# Recognition of ApaG by a helical minibinder

The surface at issue on the bacterial protein ApaG was formed mainly by β-strands, with adjoining loops and a short helical segment. It offered aromatic, aliphatic and proline side chains alongside charged glutamates and arginines. Its partner was a minibinder of 68 residues.

Target sequence: MSDITTAGIRIGATAYYLQEESDPDQPRHVFGYTIVIVNNGDEPAQLISRHWVIVDGNGAREEVQGPGVVGQTPRLKPGEAFKYQSFCPLRTTWGTMEGTYQMRRDDGSIFDVKIDRFYLRREQRVD

Starting binder sequence: MKNLSKLGKKYKKEFDELVSEWRKNGGIKNPFENAIYASKHRKLIKQAAKNEELFDLFAELMKEHDLI

Nothing was measured in a laboratory: every structure and every effect on binding was computed. A script chose the substitutions, and each variant was built on, and compared with, the best design up to that point, called the template.

## 1. Ala59 to Leu

Changing Ala59 to Leu, in the binder's third helix, yielded a variant predicted to grip the target about as firmly as the starting design. Neither molecule could be placed reliably on ApaG, so no contacts could explain why the added hydrophobic bulk made so little difference. The starting design remained the template.

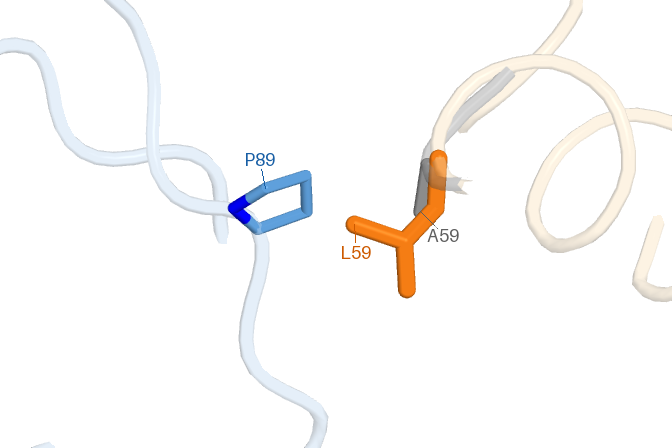
Binder Ala59 to Leu, with the old side chain in gray, the new one in orange and target Pro89 in blue. Dashes in these pictures mark polar contacts in a single prediction; the text follows the consensus of the predictions, so the two can differ.

## 2. Asn34 to Thr

The substitution of Asn34 to Thr, in a binder loop, left predicted binding essentially unchanged. One small polar side chain replaced another, and the binder's position was uncertain with either. The substitution was not retained.

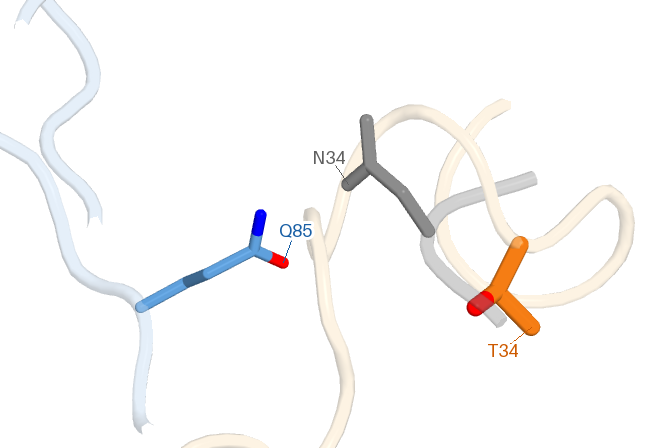
Binder Asn34 to Thr, shown with target Gln85.

## 3. Lys50 to Asn

When the binder took on Lys50 to Asn in its second helix, the result was a loss of predicted binding strength. Asparagine lacks the charge of lysine and is less suited to a helix, and either difference may have mattered. No dependable complex was available to distinguish them, and Lys50 was kept.

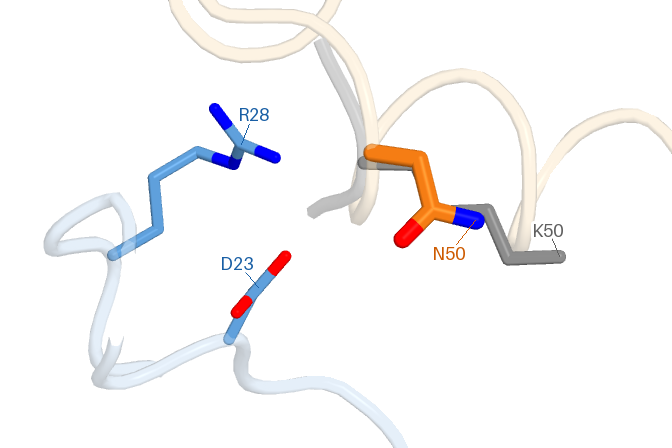
Binder Lys50 to Asn, shown with target Asp23 and Arg28.

## 4. Lys29 to His

Grafting Lys29 to His onto a loop of the template left its modelled grip about the same. This variant could be placed on the target, but its histidine made no persistent contact there, consistent with the lack of benefit. The template stayed as it was.

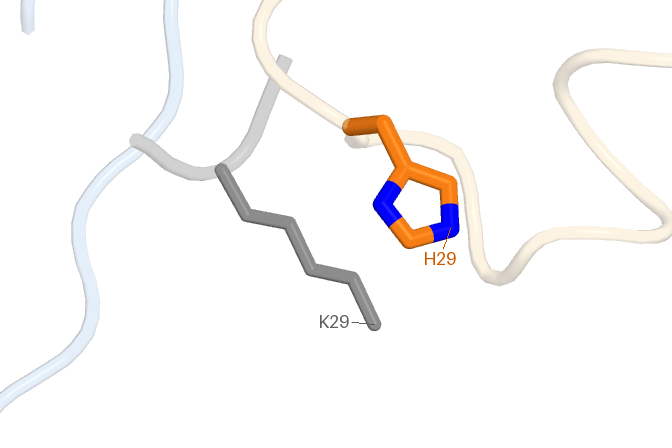
Binder Lys29 to His, with the old binder superimposed on the new pose and no target residue near enough to draw.

## 5. Asn34 to Gln

Another loop substitution in the binder, Asn34 to Gln, weakened predicted binding. Glutamine carries the same amide on a longer arm. Since the compact threonine had been tolerated, length may have been the difficulty, although no trustworthy contacts supported that inference. Asn34 was kept.

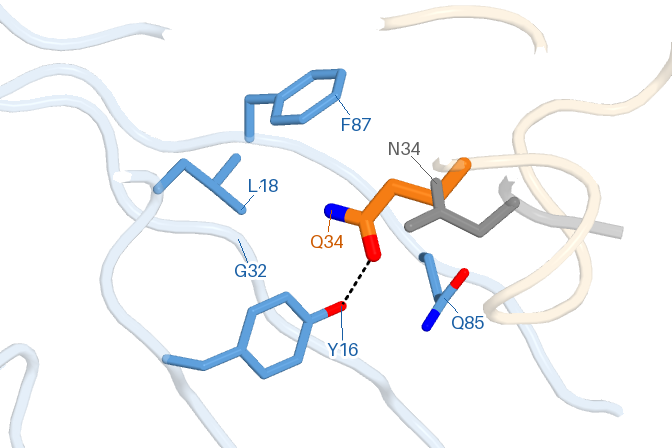
Binder Asn34 to Gln, shown with target Tyr16, Leu18, Gly32, Gln85 and Phe87.

## 6. Phe55 to Ala

Computed binding strength for the Phe55 to Ala variant was lower than for the template. The substitution reduced a large aromatic side chain in the binder's third helix to a methyl group. Lost nonpolar packing was a plausible cause, but with neither design settled on the target, that loss could not be located. The variant was set aside.

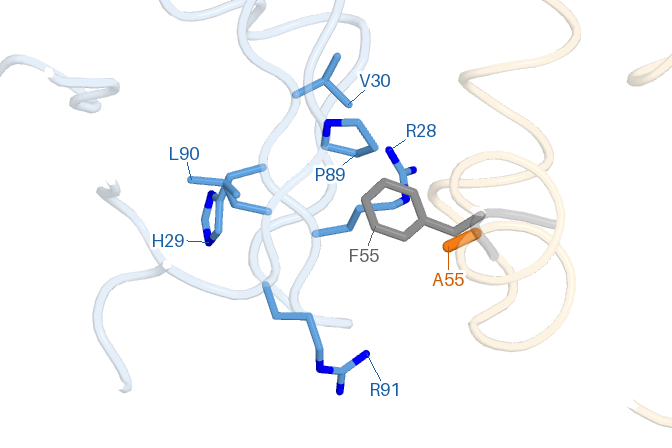
Binder Phe55 to Ala, shown with target Arg28, His29, Val30, Pro89, Leu90 and Arg91.

## 7. Phe55 to Thr

Changing Phe55 to Thr produced a binder expected to hold the target less firmly than the template did. Its placement was again unresolved. Like alanine, threonine cannot supply a broad hydrophobic face, so the two results suggested that the ring was useful. Phe55 stayed.

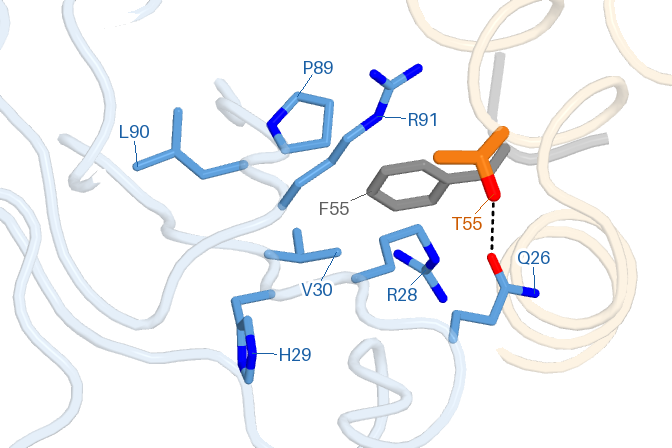
Binder Phe55 to Thr, shown with target residues including Arg28, Val30, Pro89, Leu90 and Arg91.

## 8. Phe55 to Glu and Asp66 to Gln

Together, Phe55 to Glu and Asp66 to Gln weakened modelled binding. The first put a charge in place of the ring, and the second neutralized a carboxylate in the binder's terminal loop. The decline agreed with the other replacements of Phe55, but there was no reliable complex to inspect, and the two effects could not be separated. Neither substitution was retained.

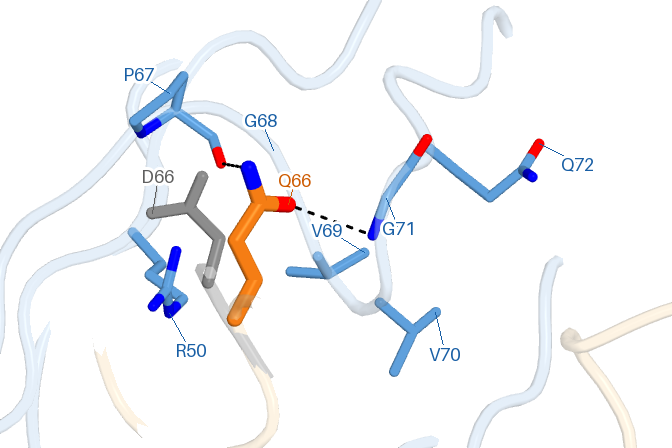
Binder Asp66 to Gln, shown with target Arg50 and the stretch from Pro67 to Gln72.

## 9. Glu64 to Ala

When the binder took on Glu64 to Ala in its third helix, predicted binding improved. The complex now had a well-defined arrangement, yet Ala64 made no lasting contact with ApaG, so the benefit was presumably indirect. Alanine favors helices, and removing a charge may also have eased an unfavorable electrostatic interaction.

In this complex, binder Ala49 lay against target Ser22, binder Glu52 met target Arg91, and binder Lys63 formed a salt bridge with target Glu62. The variant became the template, and Ala64 was carried forward.

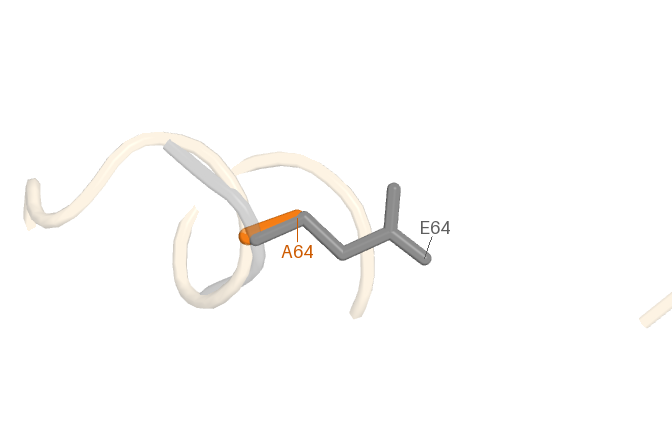
Binder Glu64 to Ala, with no target residue close enough to appear.

## 10. Ala49 to Leu and Lys63 to Leu

Introducing Ala49 to Leu and Lys63 to Leu into the new template greatly loosened its predicted grip. Ala49, in the binder's second helix, had rested against target Ser22 while its backbone hydrogen-bonded to target Arg28. Lys63, in the third helix, had lain along target Glu62 and Val64, pairing its charge with the glutamate.

The variant had no dependable position on ApaG. Leucine may have been too bulky at the first site and could not form the salt bridge at the second, but the share of each was unknown. Both substitutions were dropped.

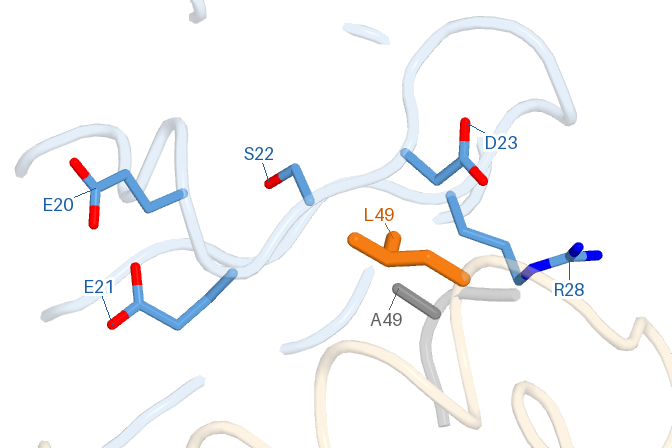
Binder Ala49 to Leu, with the variant superimposed on the earlier pose beside target Glu20, Glu21, Ser22, Asp23 and Arg28.

## 11. Lys46 to Arg and Lys50 to Asp

Two substitutions in the binder's second helix, Lys46 to Arg and Lys50 to Asp, sharply weakened computed binding. In the template, Lys46 had leaned on target Glu20, and the backbone of Lys50 had hydrogen-bonded to target Arg28. The variant could not be placed with certainty.

Arginine preserved a positive charge, whereas aspartate reversed one and, like the asparagine tried earlier, is a poor helix former. That cast suspicion on position 50 without isolating it. The template kept both lysines.

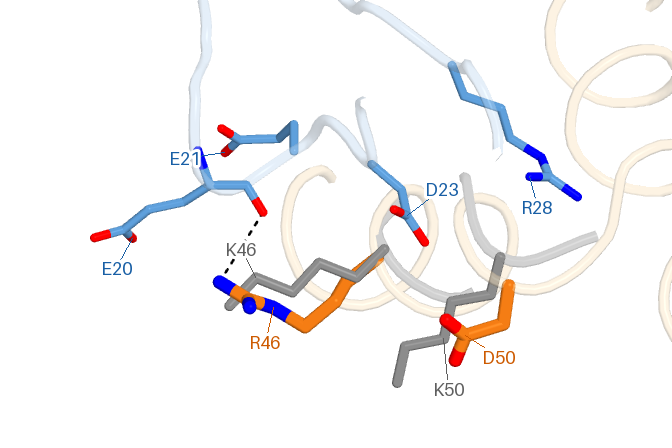
Binder Lys46 to Arg and Lys50 to Asp, shown with target Glu20, Glu21, Asp23 and Arg28.

## 12. Asn51 to Tyr and Lys63 to Trp

Combining Asn51 to Tyr with Lys63 to Trp yielded a binder predicted to grip far less firmly than the template. Asn51, in the loop between the binder's second and third helices, had only grazed target Arg28, while Lys63 had supplied the salt bridge to target Glu62.

With two large aromatic groups in their place, the arrangement became uncertain. A second steep decline on removing Lys63 suggested that its charge mattered, though another substitution accompanied it each time. The variant was discarded.

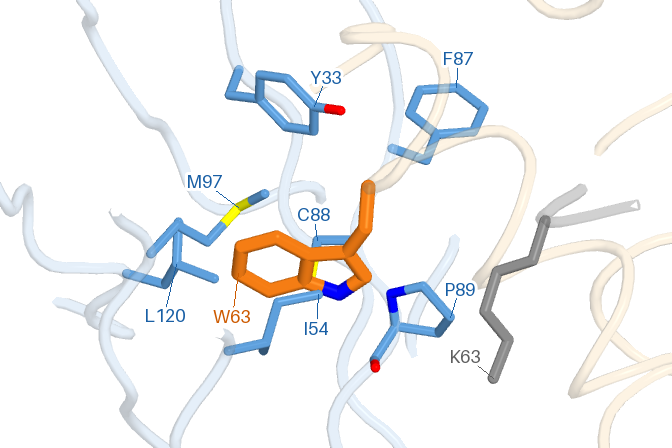
Binder Lys63 to Trp, with the variant overlaid on the earlier pose among target residues including Tyr33, Ile54, Phe87, Pro89 and Met97.

## 13. Ala48 to Gln

Predicted affinity for the Ala48 to Gln variant was lower than for the template. The alanine, in the binder's second helix, had made only glancing contact with target Arg28, and the variant lacked a clear binding position. So marginal a contact did not explain the decline. Ala48 was retained.

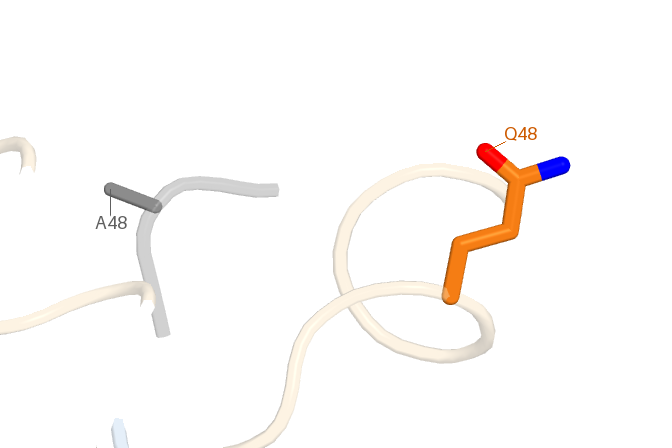
Binder Ala48 to Gln, with the variant overlaid on the earlier pose and no target residue within drawing range.

## 14. Ala49 to Ser and Glu52 to Trp

The pairing of Ala49 to Ser with Glu52 to Trp weakened predicted binding. Binder Ala49 had contacted target Ser22 and Arg28, and Glu52, in the binder's third helix, had lain against target Arg91. None of these contacts could be followed in the poorly defined new complex.

Serine added polarity at a close contact, while tryptophan removed a negative charge beside an arginine. Either could have been costly, and neither was kept.

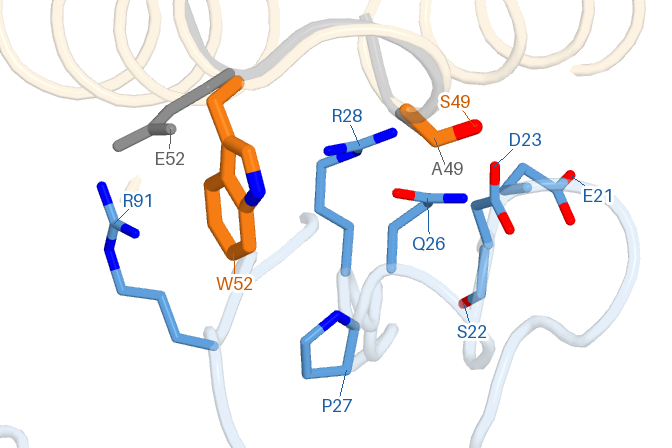
Binder Ala49 to Ser and Glu52 to Trp, shown with target residues including Glu21, Ser22, Asp23, Arg28 and Arg91.

## 15. Ile28 to Val and Ala38 to Lys

When the binder took on Ile28 to Val and Ala38 to Lys, the result was a large improvement in predicted binding. Ile28, in a binder loop, had rested on target Ser86 and Phe87 and shared a main-chain hydrogen bond with target Gln85. The smaller Val28 instead bonded through its backbone to target Gln72. In the binder's second helix, Ala38 had lacked a consistent partner, and Lys38 merely brushed target Gln85.

Contacts also shifted elsewhere. Binder Phe32, Ile45 and Lys46 gained packing against target Gln85, Val30 and Glu21, respectively, while binder Trp22, Arg23 and Glu52 lost theirs against target Phe87, Gly71 and Arg91. The benefit probably arose from this wider resettling and could not be assigned to either substitution alone. Both were carried into the new template.

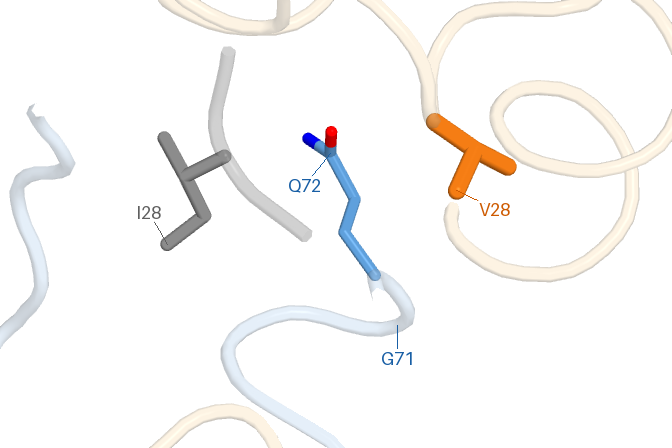
Binder Ile28 to Val, with the old binder superimposed on the new pose beside target Gly71 and Gln72.

## 16. Ala49 to Lys

Grafting Ala49 to Lys onto this template loosened its modelled grip. The lysine preserved alanine's contacts with target Ser22 and Arg28, reached target Glu21 and Asp23, and hydrogen-bonded to the backbone of target Glu20. Binder Asn30 also came against target Val70, and binder Glu33 bonded to the backbone of target Gln85.

However, the salt bridge between binder Glu52 and target Arg28 was lost. Although lysine suited its acidic neighbors in charge, accommodating its length apparently cost more than the added contacts returned. The template kept Ala49.

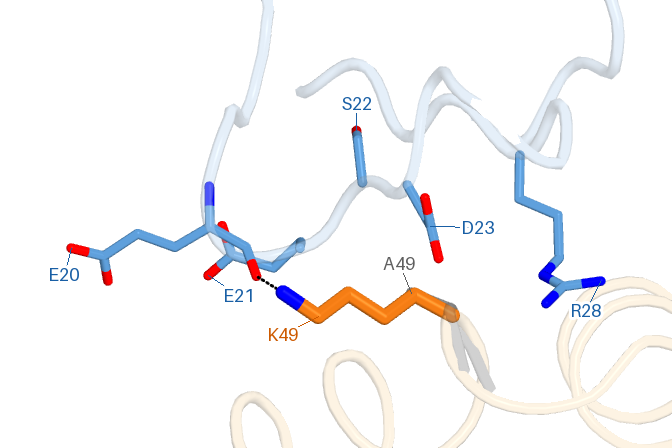
Binder Ala49 to Lys, shown with target Glu20, Glu21, Ser22, Asp23 and Arg28.

## 17. Ala49 to Leu

A hydrophobic substitution at the same binder position, Ala49 to Leu, greatly weakened predicted binding. Leucine likewise kept the contacts with target Ser22 and Arg28 and extended to target Glu21 and Asp23. Farther away, binder Phe32 parted from target Gln85, and binder Ile45 from target Val30 and Phe87.

Leucine thus placed nonpolar bulk beside carboxylates, and it may have levered the second helix off its hydrophobic seat. As with lysine, local gains came with losses elsewhere. The substitution was not retained.

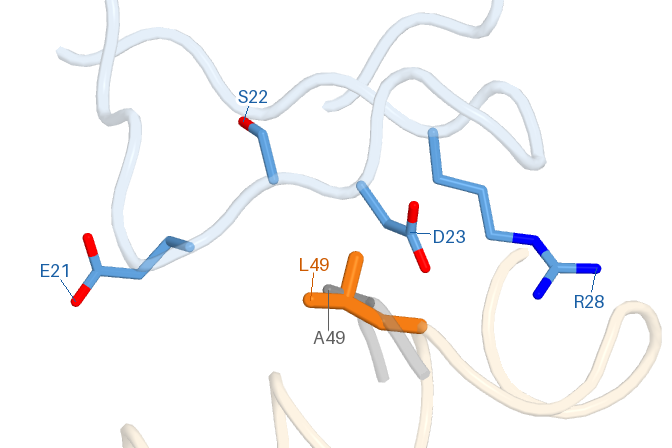
Binder Ala49 to Leu, shown with target Glu21, Ser22, Asp23 and Arg28.

## The resulting design and the preferences of ApaG

The best design was variant 15, which carried Ile28 to Val, Ala38 to Lys and Glu64 to Ala. It was predicted to bind far better than the starting design, and its interface was modelled with confidence.

Final binder sequence: MKNLSKLGKKYKKEFDELVSEWRKNGGVKNPFENAIYKSKHRKLIKQAAKNEELFDLFAELMKAHDLI

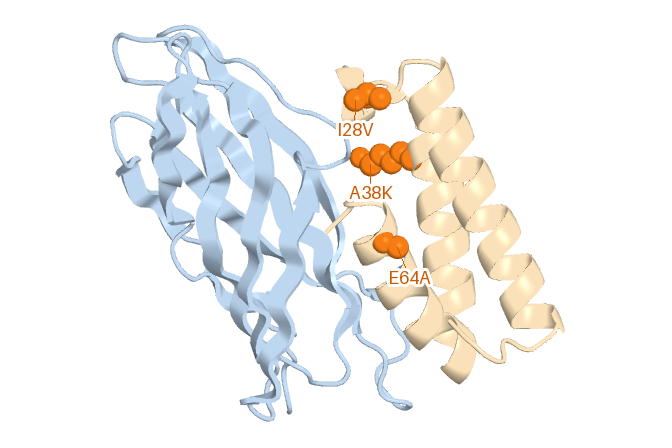
The whole final complex, with the target in pale blue, the binder in pale orange and the side chains that differ from the start as orange spheres.

The predictions favored a hydrophobic center built on the binder's second and third helices. Binder His41, Ile45 and Met62 covered target Phe87, with Ile45 also reaching target Val30, while binder Phe55 and Phe58 met target Pro89. The Phe55 side chain further contacted target Arg28, Leu90 and Arg91. Every variant lacking that ring had fared worse, although all were made before the complex was well defined.

Complementary charges surrounded this center. Binder Arg42, Lys46 and Lys63 paired with target Glu21, Glu20 and Glu62, respectively. Among the binder's acidic residues, Glu52 bridged to target Arg28 and Arg91, Asp56 to target Arg91, and Asp66 to target Arg50. None of these was substituted alone, so their individual worth remained an inference. The binder's loops added backbone hydrogen bonds from Val28, Asp66, Leu67 and Ile68.

For this surface, then, the predictions favored a binder with an aromatic ring at position 55, nonpolar side chains at 45, 58 and 62, positive charges at 42, 46 and 63, and negative charges at 52, 56 and 66. They also favored Ala64 and the pair Val28 and Lys38, although those side chains had little direct contact with ApaG. They disfavored glutamine at 34 or 48, asparagine in place of Lys50, and bulk at position 49, where alanine made fewer contacts than lysine or leucine yet gave the stronger predicted binding.